Student: The target is an archaeal polymerase/histidinol phosphatase N-terminal domain-containing protein: MPRVFGKEEFKMIPEFDFHVHTHYSDGLSEPVEMVEAATARGLRGIAITDHGPELSVGISPTKIEQMMNDVEIVNGDADIPVLLGIEANIIGLNGEIDIDEEILNRLDVVVGGLHNLASSAQIPKALAKDYLNTVMNTMKLQKIDILAHPFWFHEDLSKYLSQEDMEDFAKLAVRTGIAIELNTKYHSPSREVLTTCLREGVKLSLGTDAHTPSEVGDLTWQMSMIKKIGAKKEDLVLEEFL

The starting design is a 70-residue minibinder: MSEAEERAREALENAVEYFERDSEKMLDRMNDGNGKKVTVDDIMLFFDEFLHFLERAIEAAEEAERERRR

Backbone model:
Amino acid sequence: MPRVFGKEEFKMIPEFDFHVHTHYSDGLSEPVEMVEAATARGLRGIAITDHGPELSVGISPTKIEQMMNDVEIVNGDADIPVLLGIEANIIGLNGEIDIDEEILNRLDVVVGGLHNLASSAQIPKALAKDYLNTVMNTMKLQKIDILAHPFWFHEDLSKYLSQEDMEDFAKLAVRTGIAIELNTKYHSPSREVLTTCLREGVKLSLGTDAHTPSEVGDLTWQMSMIKKIGAKKEDLVLEEFL
Amino acid sequence: MSEAEERAREALENAVEYFERDSEKMLDRMNDGNGKKVTVDDIMLFFDEFLHFLERAIEAAEEAERERRR
Repeated sequence: MPRVFGKEEFKMIPEFDFHVHTHYSDGLSEPVEMVEAATARGLRGIAITDHGPELSVGISPTKIEQMMNDVEIVNGDADIPVLLGIEANIIGLNGEIDIDEEILNRLDVVVGGLHNLASSAQIPKALAKDYLNTVMNTMKLQKIDILAHPFWFHEDLSKYLSQEDMEDFAKLAVRTGIAIELNTKYHSPSREVLTTCLREGVKLSLGTDAHTPSEVGDLTWQMSMIKKIGAKKEDLVLEEFL
Repeated sequence: MSEAEERAREALENAVEYFERDSEKMLDRMNDGNGKKVTVDDIMLFFDEFLHFLERAIEAAEEAERERRR
């Protein structure tokens, strides 16, 4: 039987935004401004997840300690939990990320994102397979909690992959405990990917990819998609990182 | 200025600020002889985000125009 969410349940949720940028990377605002926006929107928690240093607009390596301290201070003063995180860049075909384990162990939440693919593939299907193998290597070998905007790499790559590929990806996500992000900015991943993930028991994470305070907690697209695929509240990542 | 017009102005200012600040970050990285190079993927991400800011500004301007016509 399909799962059904009531209209009122989703009007009272969104509760958490797990993907937010600040001035430490390519967002326009200080952490405190984003937290104030989350509080004003009625969120129960927010994660500050600036881009890692390999991205050209990512946090400077010399500023990572400053960012971590700033977020901890903001959390101490906030009316809602403020999670210390990073959007680590997936930087190599073997699934390497740009944040070392010492830093990872100090974070509340680690988002992994692929914005540069070290692939020489020239045709979309080959590129999509390199992408999939790369992110699956990260999921196997690295300490990430959430895979950001999965299958978005300048376009939706999932359309070049088989149903068996999606099932293998979803089973790996379940086995590793890694959540799959529904991303406001890219409307990613596709309904077909999400349906496969839900069927396999993958946990889903909601992230706006906000760069300004007005974008924080704008989860309208995600709520619509959750309704379309029949996801229930227990399929979502909520309090797990608190 | 109406509240909608203020939101439209702010949205445009955000787009300009993003472009100026983050293009400077990319230029700084390109000029660093020992730093990592700016890739095509970096450039495409920058423009994707800039287009997102522009879309917000266009939406705000359209809302302000609708309010003027009421």

Where do they meet?

Tutor: Mostly on target loops. Binder helix 1 lies along target residues 23 to 28 and 54 to 57, while helix 2 reaches His115, Asn116, His154, Lys185 and His211. Every structure and outcome here is a model's prediction, with no binding measured.

Student: Each step is compared with the incumbent, the best design so far. What does Glu17 to Arg do in helix 1?

Tutor: The rank holds steady, so Glu17 stays. Both side chains touch target Leu28, and arginine's added hydrogen bond to that backbone brings no evident gain.

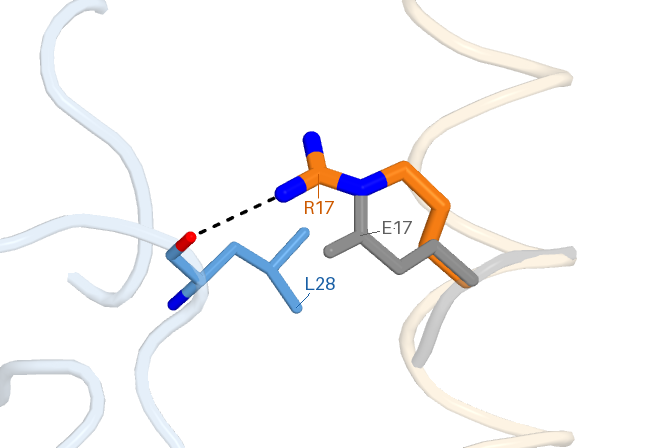
Glu17 to Arg beside Leu28, with the old side chain gray, the new one orange and target residues blue. Each close-up shows one of several predicted models, with close polar atoms joined by dashes; the text follows the consensus of the predictions, so the two can differ.

Student: And Asp48 to Glu, in helix 2?

Tutor: It ranks better and becomes the incumbent. Aspartate only grazes target His154, whereas glutamate rests against it and forms a hydrogen bond. The extra methylene probably brings the same charge within reach.

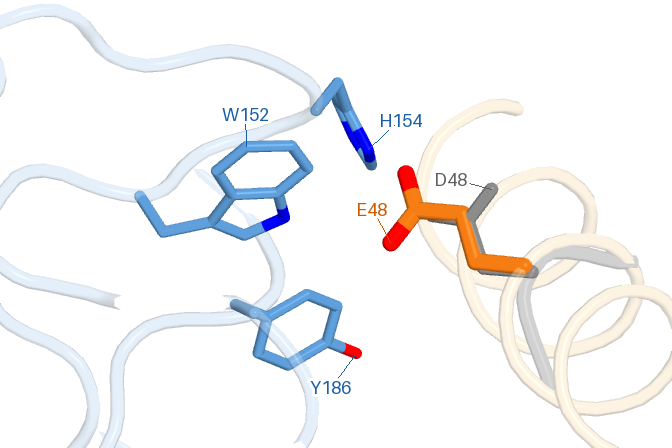
Asp48 to Glu near target Trp152, His154 and Tyr186.

Student: What about Arg29 to Ser, in helix 1?

Tutor: The predicted effect is neutral, and Arg29 remains. Serine gives up hydrogen bonds to the target backbone at Pro53, Leu55 and Gly58. Binder Lys36 gains one to target Leu55, perhaps compensating, though it loses its salt bridge to target Glu54.

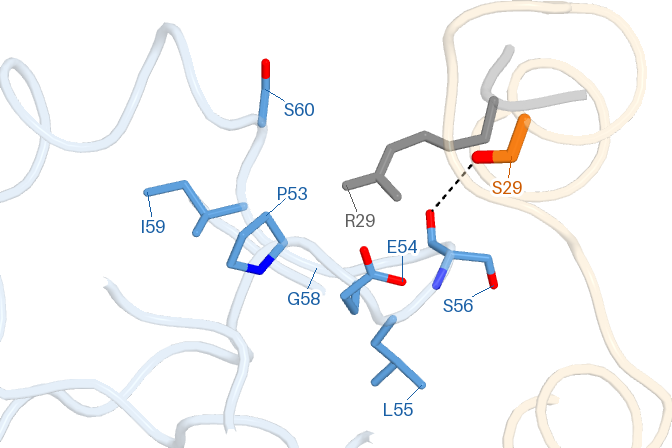
Arg29 to Ser along the target stretch from Pro53 to Ser60.

Student: Asn14 to Tyr, in the same helix?

Tutor: That underperforms badly in silico and is dropped. Either residue touches target Leu28 and Thr212, but binder Phe53 now loses Leu28. The bulky ring may disturb the neighboring packing.

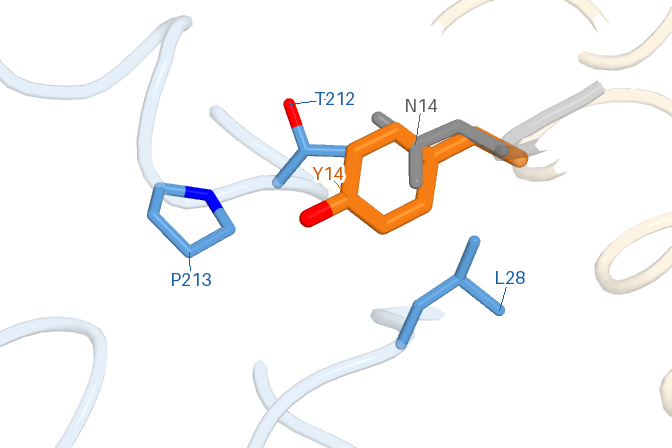
Asn14 to Tyr beside target Leu28, Thr212 and Pro213.

Student: How does Leu45 to Tyr fare, in helix 2?

Tutor: It outperforms the incumbent in silico and replaces it. Leucine lies against target Leu55 and His115. Tyrosine keeps both, adds contact with His51 and Val57, and hydrogen-bonds to target Asp26 and His51. A ring tipped with a hydroxyl seems to suit this mix of greasy and polar groups.

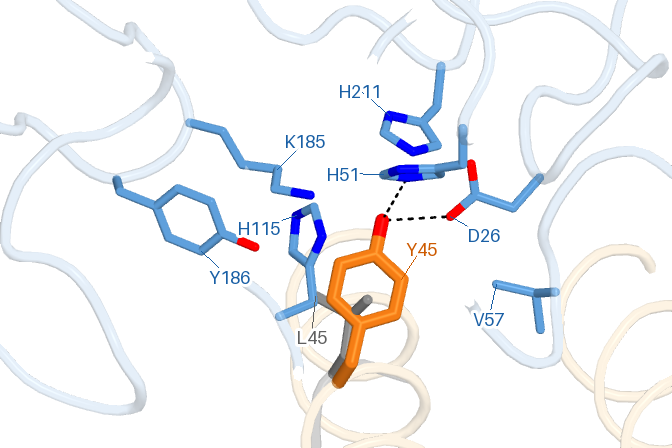
Leu45 to Tyr among target residues including Asp26, His51, Val57 and His115.

Student: Suppose Asp41 to Val comes together with Tyr45 to His, both in helix 2.

Tutor: The pair ranks worse, so neither is kept. Asp41 touches target Asn116 and Phe153 and hydrogen-bonds to His154 and the Leu117 backbone; valine retains only Asn116. The shorter His45 still bonds to target Asp26, but loses the His51 bond and contact with Val57 and His115. Either mutation could be responsible.

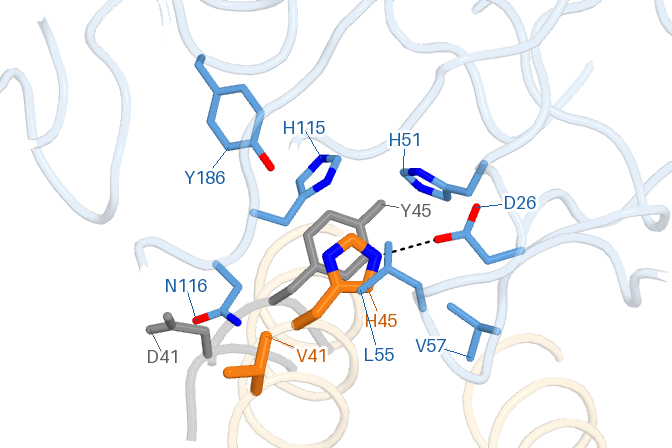
Tyr45 to His and Asp41 to Val near target Asp26, His51, His115 and Asn116.

Student: And Asp41 to Gly alone?

Tutor: By the model, it is less likely to bind, and Asp41 stays. Glycine merely brushes target His115 and Asn116, leaving Leu117, Phe153 and His154 behind. Its flexibility may also weaken the helix.

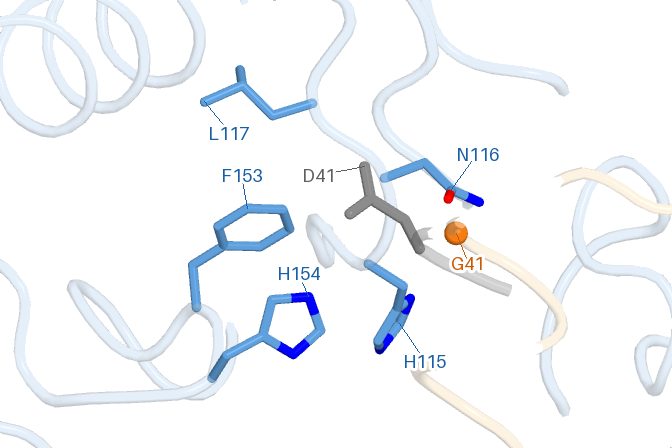
Asp41 to Gly facing target Asn116, Leu117, Phe153 and His154.

Student: What happens with Asn14 to Asp?

Tutor: It ranks level with the incumbent, which stands. Aspartate keeps target Leu28 and also touches Thr212. Being close to asparagine in size, it presumably fits where tyrosine does not.

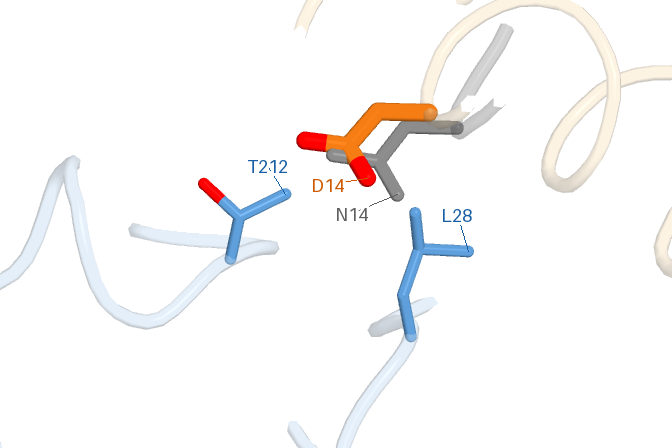
Asn14 to Asp beside target Leu28 and Thr212.

Student: Tyr18 to His, one helical turn along?

Tutor: The predicted effect is negative, so Tyr18 is retained. Tyrosine spans target Asp26 and Leu28, while histidine reaches only Leu28. Binder Asp22 also ends up with its charge near target Asp26, a possible source of repulsion.

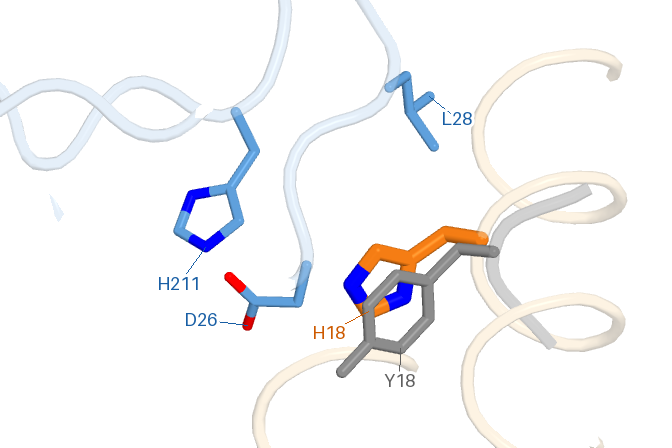
Tyr18 to His near target Asp26, Leu28 and His211.

Student: What of Tyr18 to Leu, with Asp42 to Ser in helix 2?

Tutor: Together they rank far worse and are discarded. Leucine touches target Gly27 and Leu28 but misses Asp26. Serine loses aspartate's hydrogen bond to the target Ser56 backbone and hardly meets that residue. Binder Tyr45, Glu49 and Phe53 also shed contacts, suggesting wider loosening that cannot be assigned to one mutation.

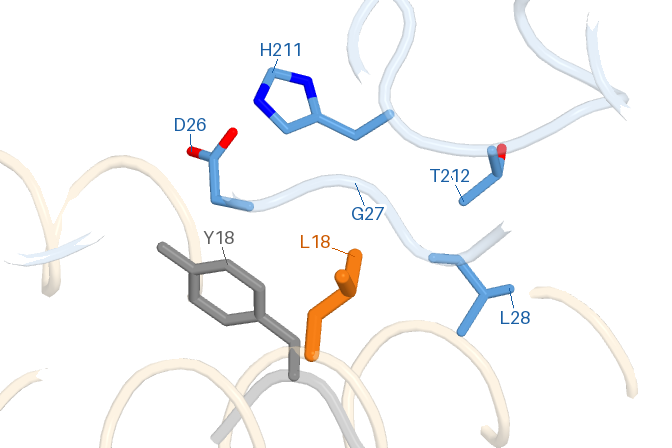
Tyr18 to Leu near target Asp26, Gly27 and Leu28.

Student: Leu12 to Thr, in helix 1?

Tutor: The ranking scarcely moves, and Leu12 stays. Neither residue makes lasting contact with the target, which probably explains the indifference.

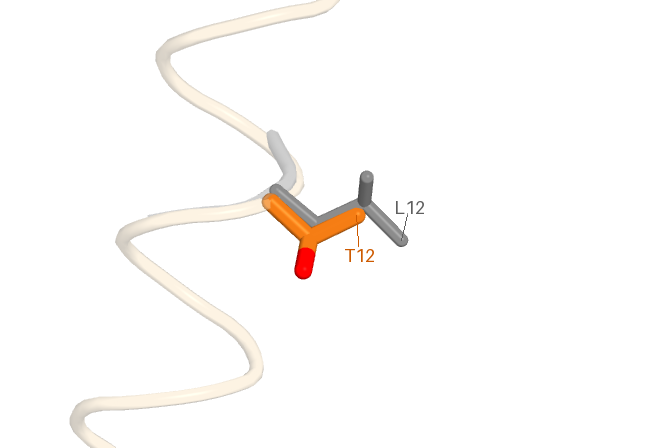
Leu12 to Thr, with no target residue near enough to draw.

Student: How about Phe53 to Val, in helix 2?

Tutor: The predicted effect is strongly negative, so it is rejected. Phenylalanine sits against target Leu28, His211 and Thr212; valine holds none of them. Binder Tyr18 also loses target Asp26 and Leu28. A short, branched side chain may support this corner, and its own helix, poorly.

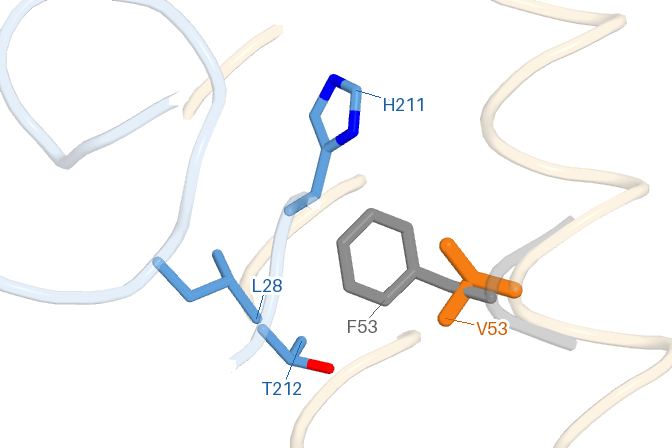
Phe53 to Val opposite target Leu28, His211 and Thr212.

Student: And Arg21 to Lys, in helix 1?

Tutor: The two perform alike in silico, so Arg21 remains. Lysine keeps hydrogen bonds to the target backbone at Ser25 and Gly27, losing the Asp26 bond and Leu28 contact. Either long, positive donor appears adequate.

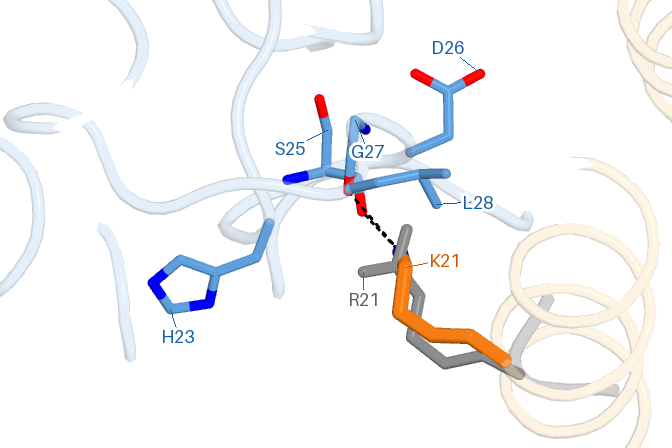
Arg21 to Lys along the target loop from His23 to Leu28.

Student: What if Asp22 to Tyr is combined with Phe53 to Leu?

Tutor: This design is more likely to bind, by the model, and becomes the incumbent. Asp22 touches target Asp26 and Val57. Tyrosine keeps those, adds Ser25 and Gly27 with hydrogen bonds to their backbones, and removes a negative charge beside Asp26. Binder Tyr18 also gains a bond to target Asp26. Leu53 only skims target Thr212 and Glu215, so phenylalanine's contacts are dispensable in this setting. The pattern points toward Tyr22, but neither mutation is tested alone.

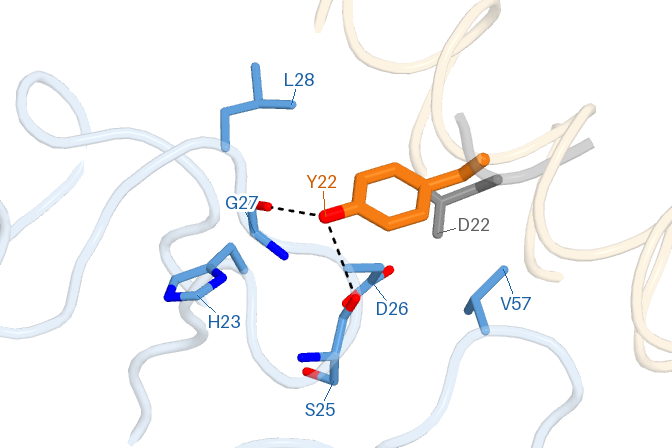
Asp22 to Tyr near target Ser25, Asp26, Gly27 and Val57.

Student: What does Asp41 to Phe do?

Tutor: It makes no clear difference to the rank, and Asp41 is kept. The ring loses aspartate's hydrogen bonds but lies against target Asn116, Phe153 and His154. Since valine and glycine miss the latter two, reaching them may matter more than charge.

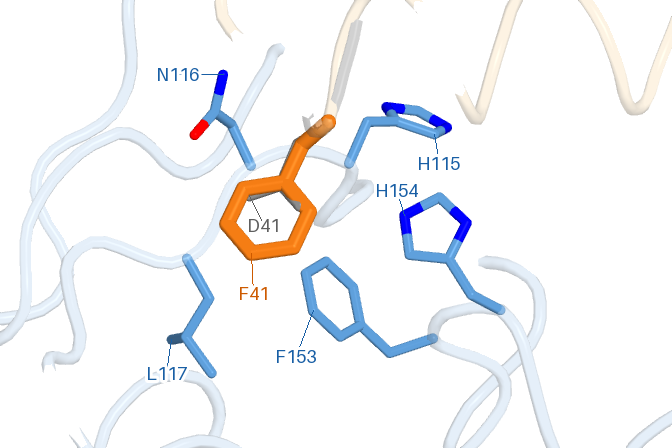
Asp41 to Phe beside target Asn116, Phe153 and His154.

Student: And Tyr22 to Arg?

Tutor: It underperforms in silico, leaving Tyr22 in place. Arginine hydrogen-bonds to the target backbone at Asp26 and Gly27, but loses Ser25 and Val57. The ring's broad coverage seems more useful than a charge opposite to Asp26.

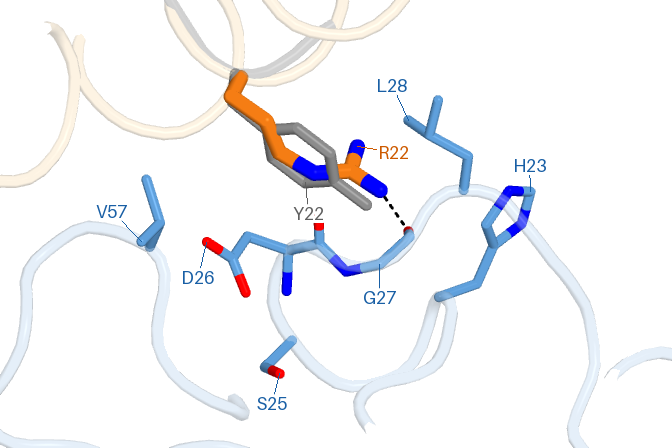
Tyr22 to Arg near target Ser25, Asp26, Gly27 and Val57.

Student: Which design is best overall?

Tutor: The one carrying Asp48 to Glu, Leu45 to Tyr, Asp22 to Tyr and Phe53 to Leu. It ranks far better than the start, with a confidently predicted interface: MSEAEERAREALENAVEYFERYSEKMLDRMNDGNGKKVTVDDIMYFFEEFLHLLERAIEAAEEAERERRR

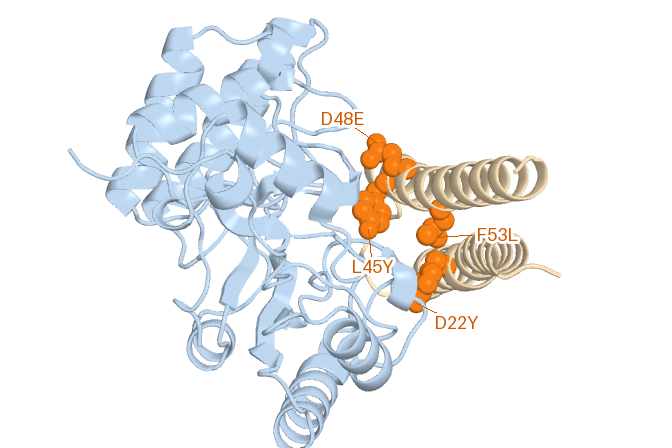
The final complex, target pale blue and binder pale orange, with mutated side chains as orange spheres.

Student: So what does this target want from a binder?

Tutor: The predictions favor tyrosines at binder positions 18, 22 and 45, gathered around target Asp26, where they combine ring contact with hydrogen bonds. Position 48 prefers glutamate's reach toward target His154. Position 41 accepts aspartate or phenylalanine, both reaching target Phe153 and His154. In the final model, binder Asp42 also bonds to target Ser56 and Asn116, and Glu49 pairs with target Lys185, though neither is tested alone.

Position 14 favors a compact asparagine or aspartate, and 21 takes arginine or lysine. Position 53 accommodates phenylalanine, or leucine alongside Tyr22. Positions 12, 17 and 29 tolerate the substitutions tried. The model disfavors a bulky ring at 14, valine at 53, glycine at 41, and giving up the tyrosine at 18 or 22.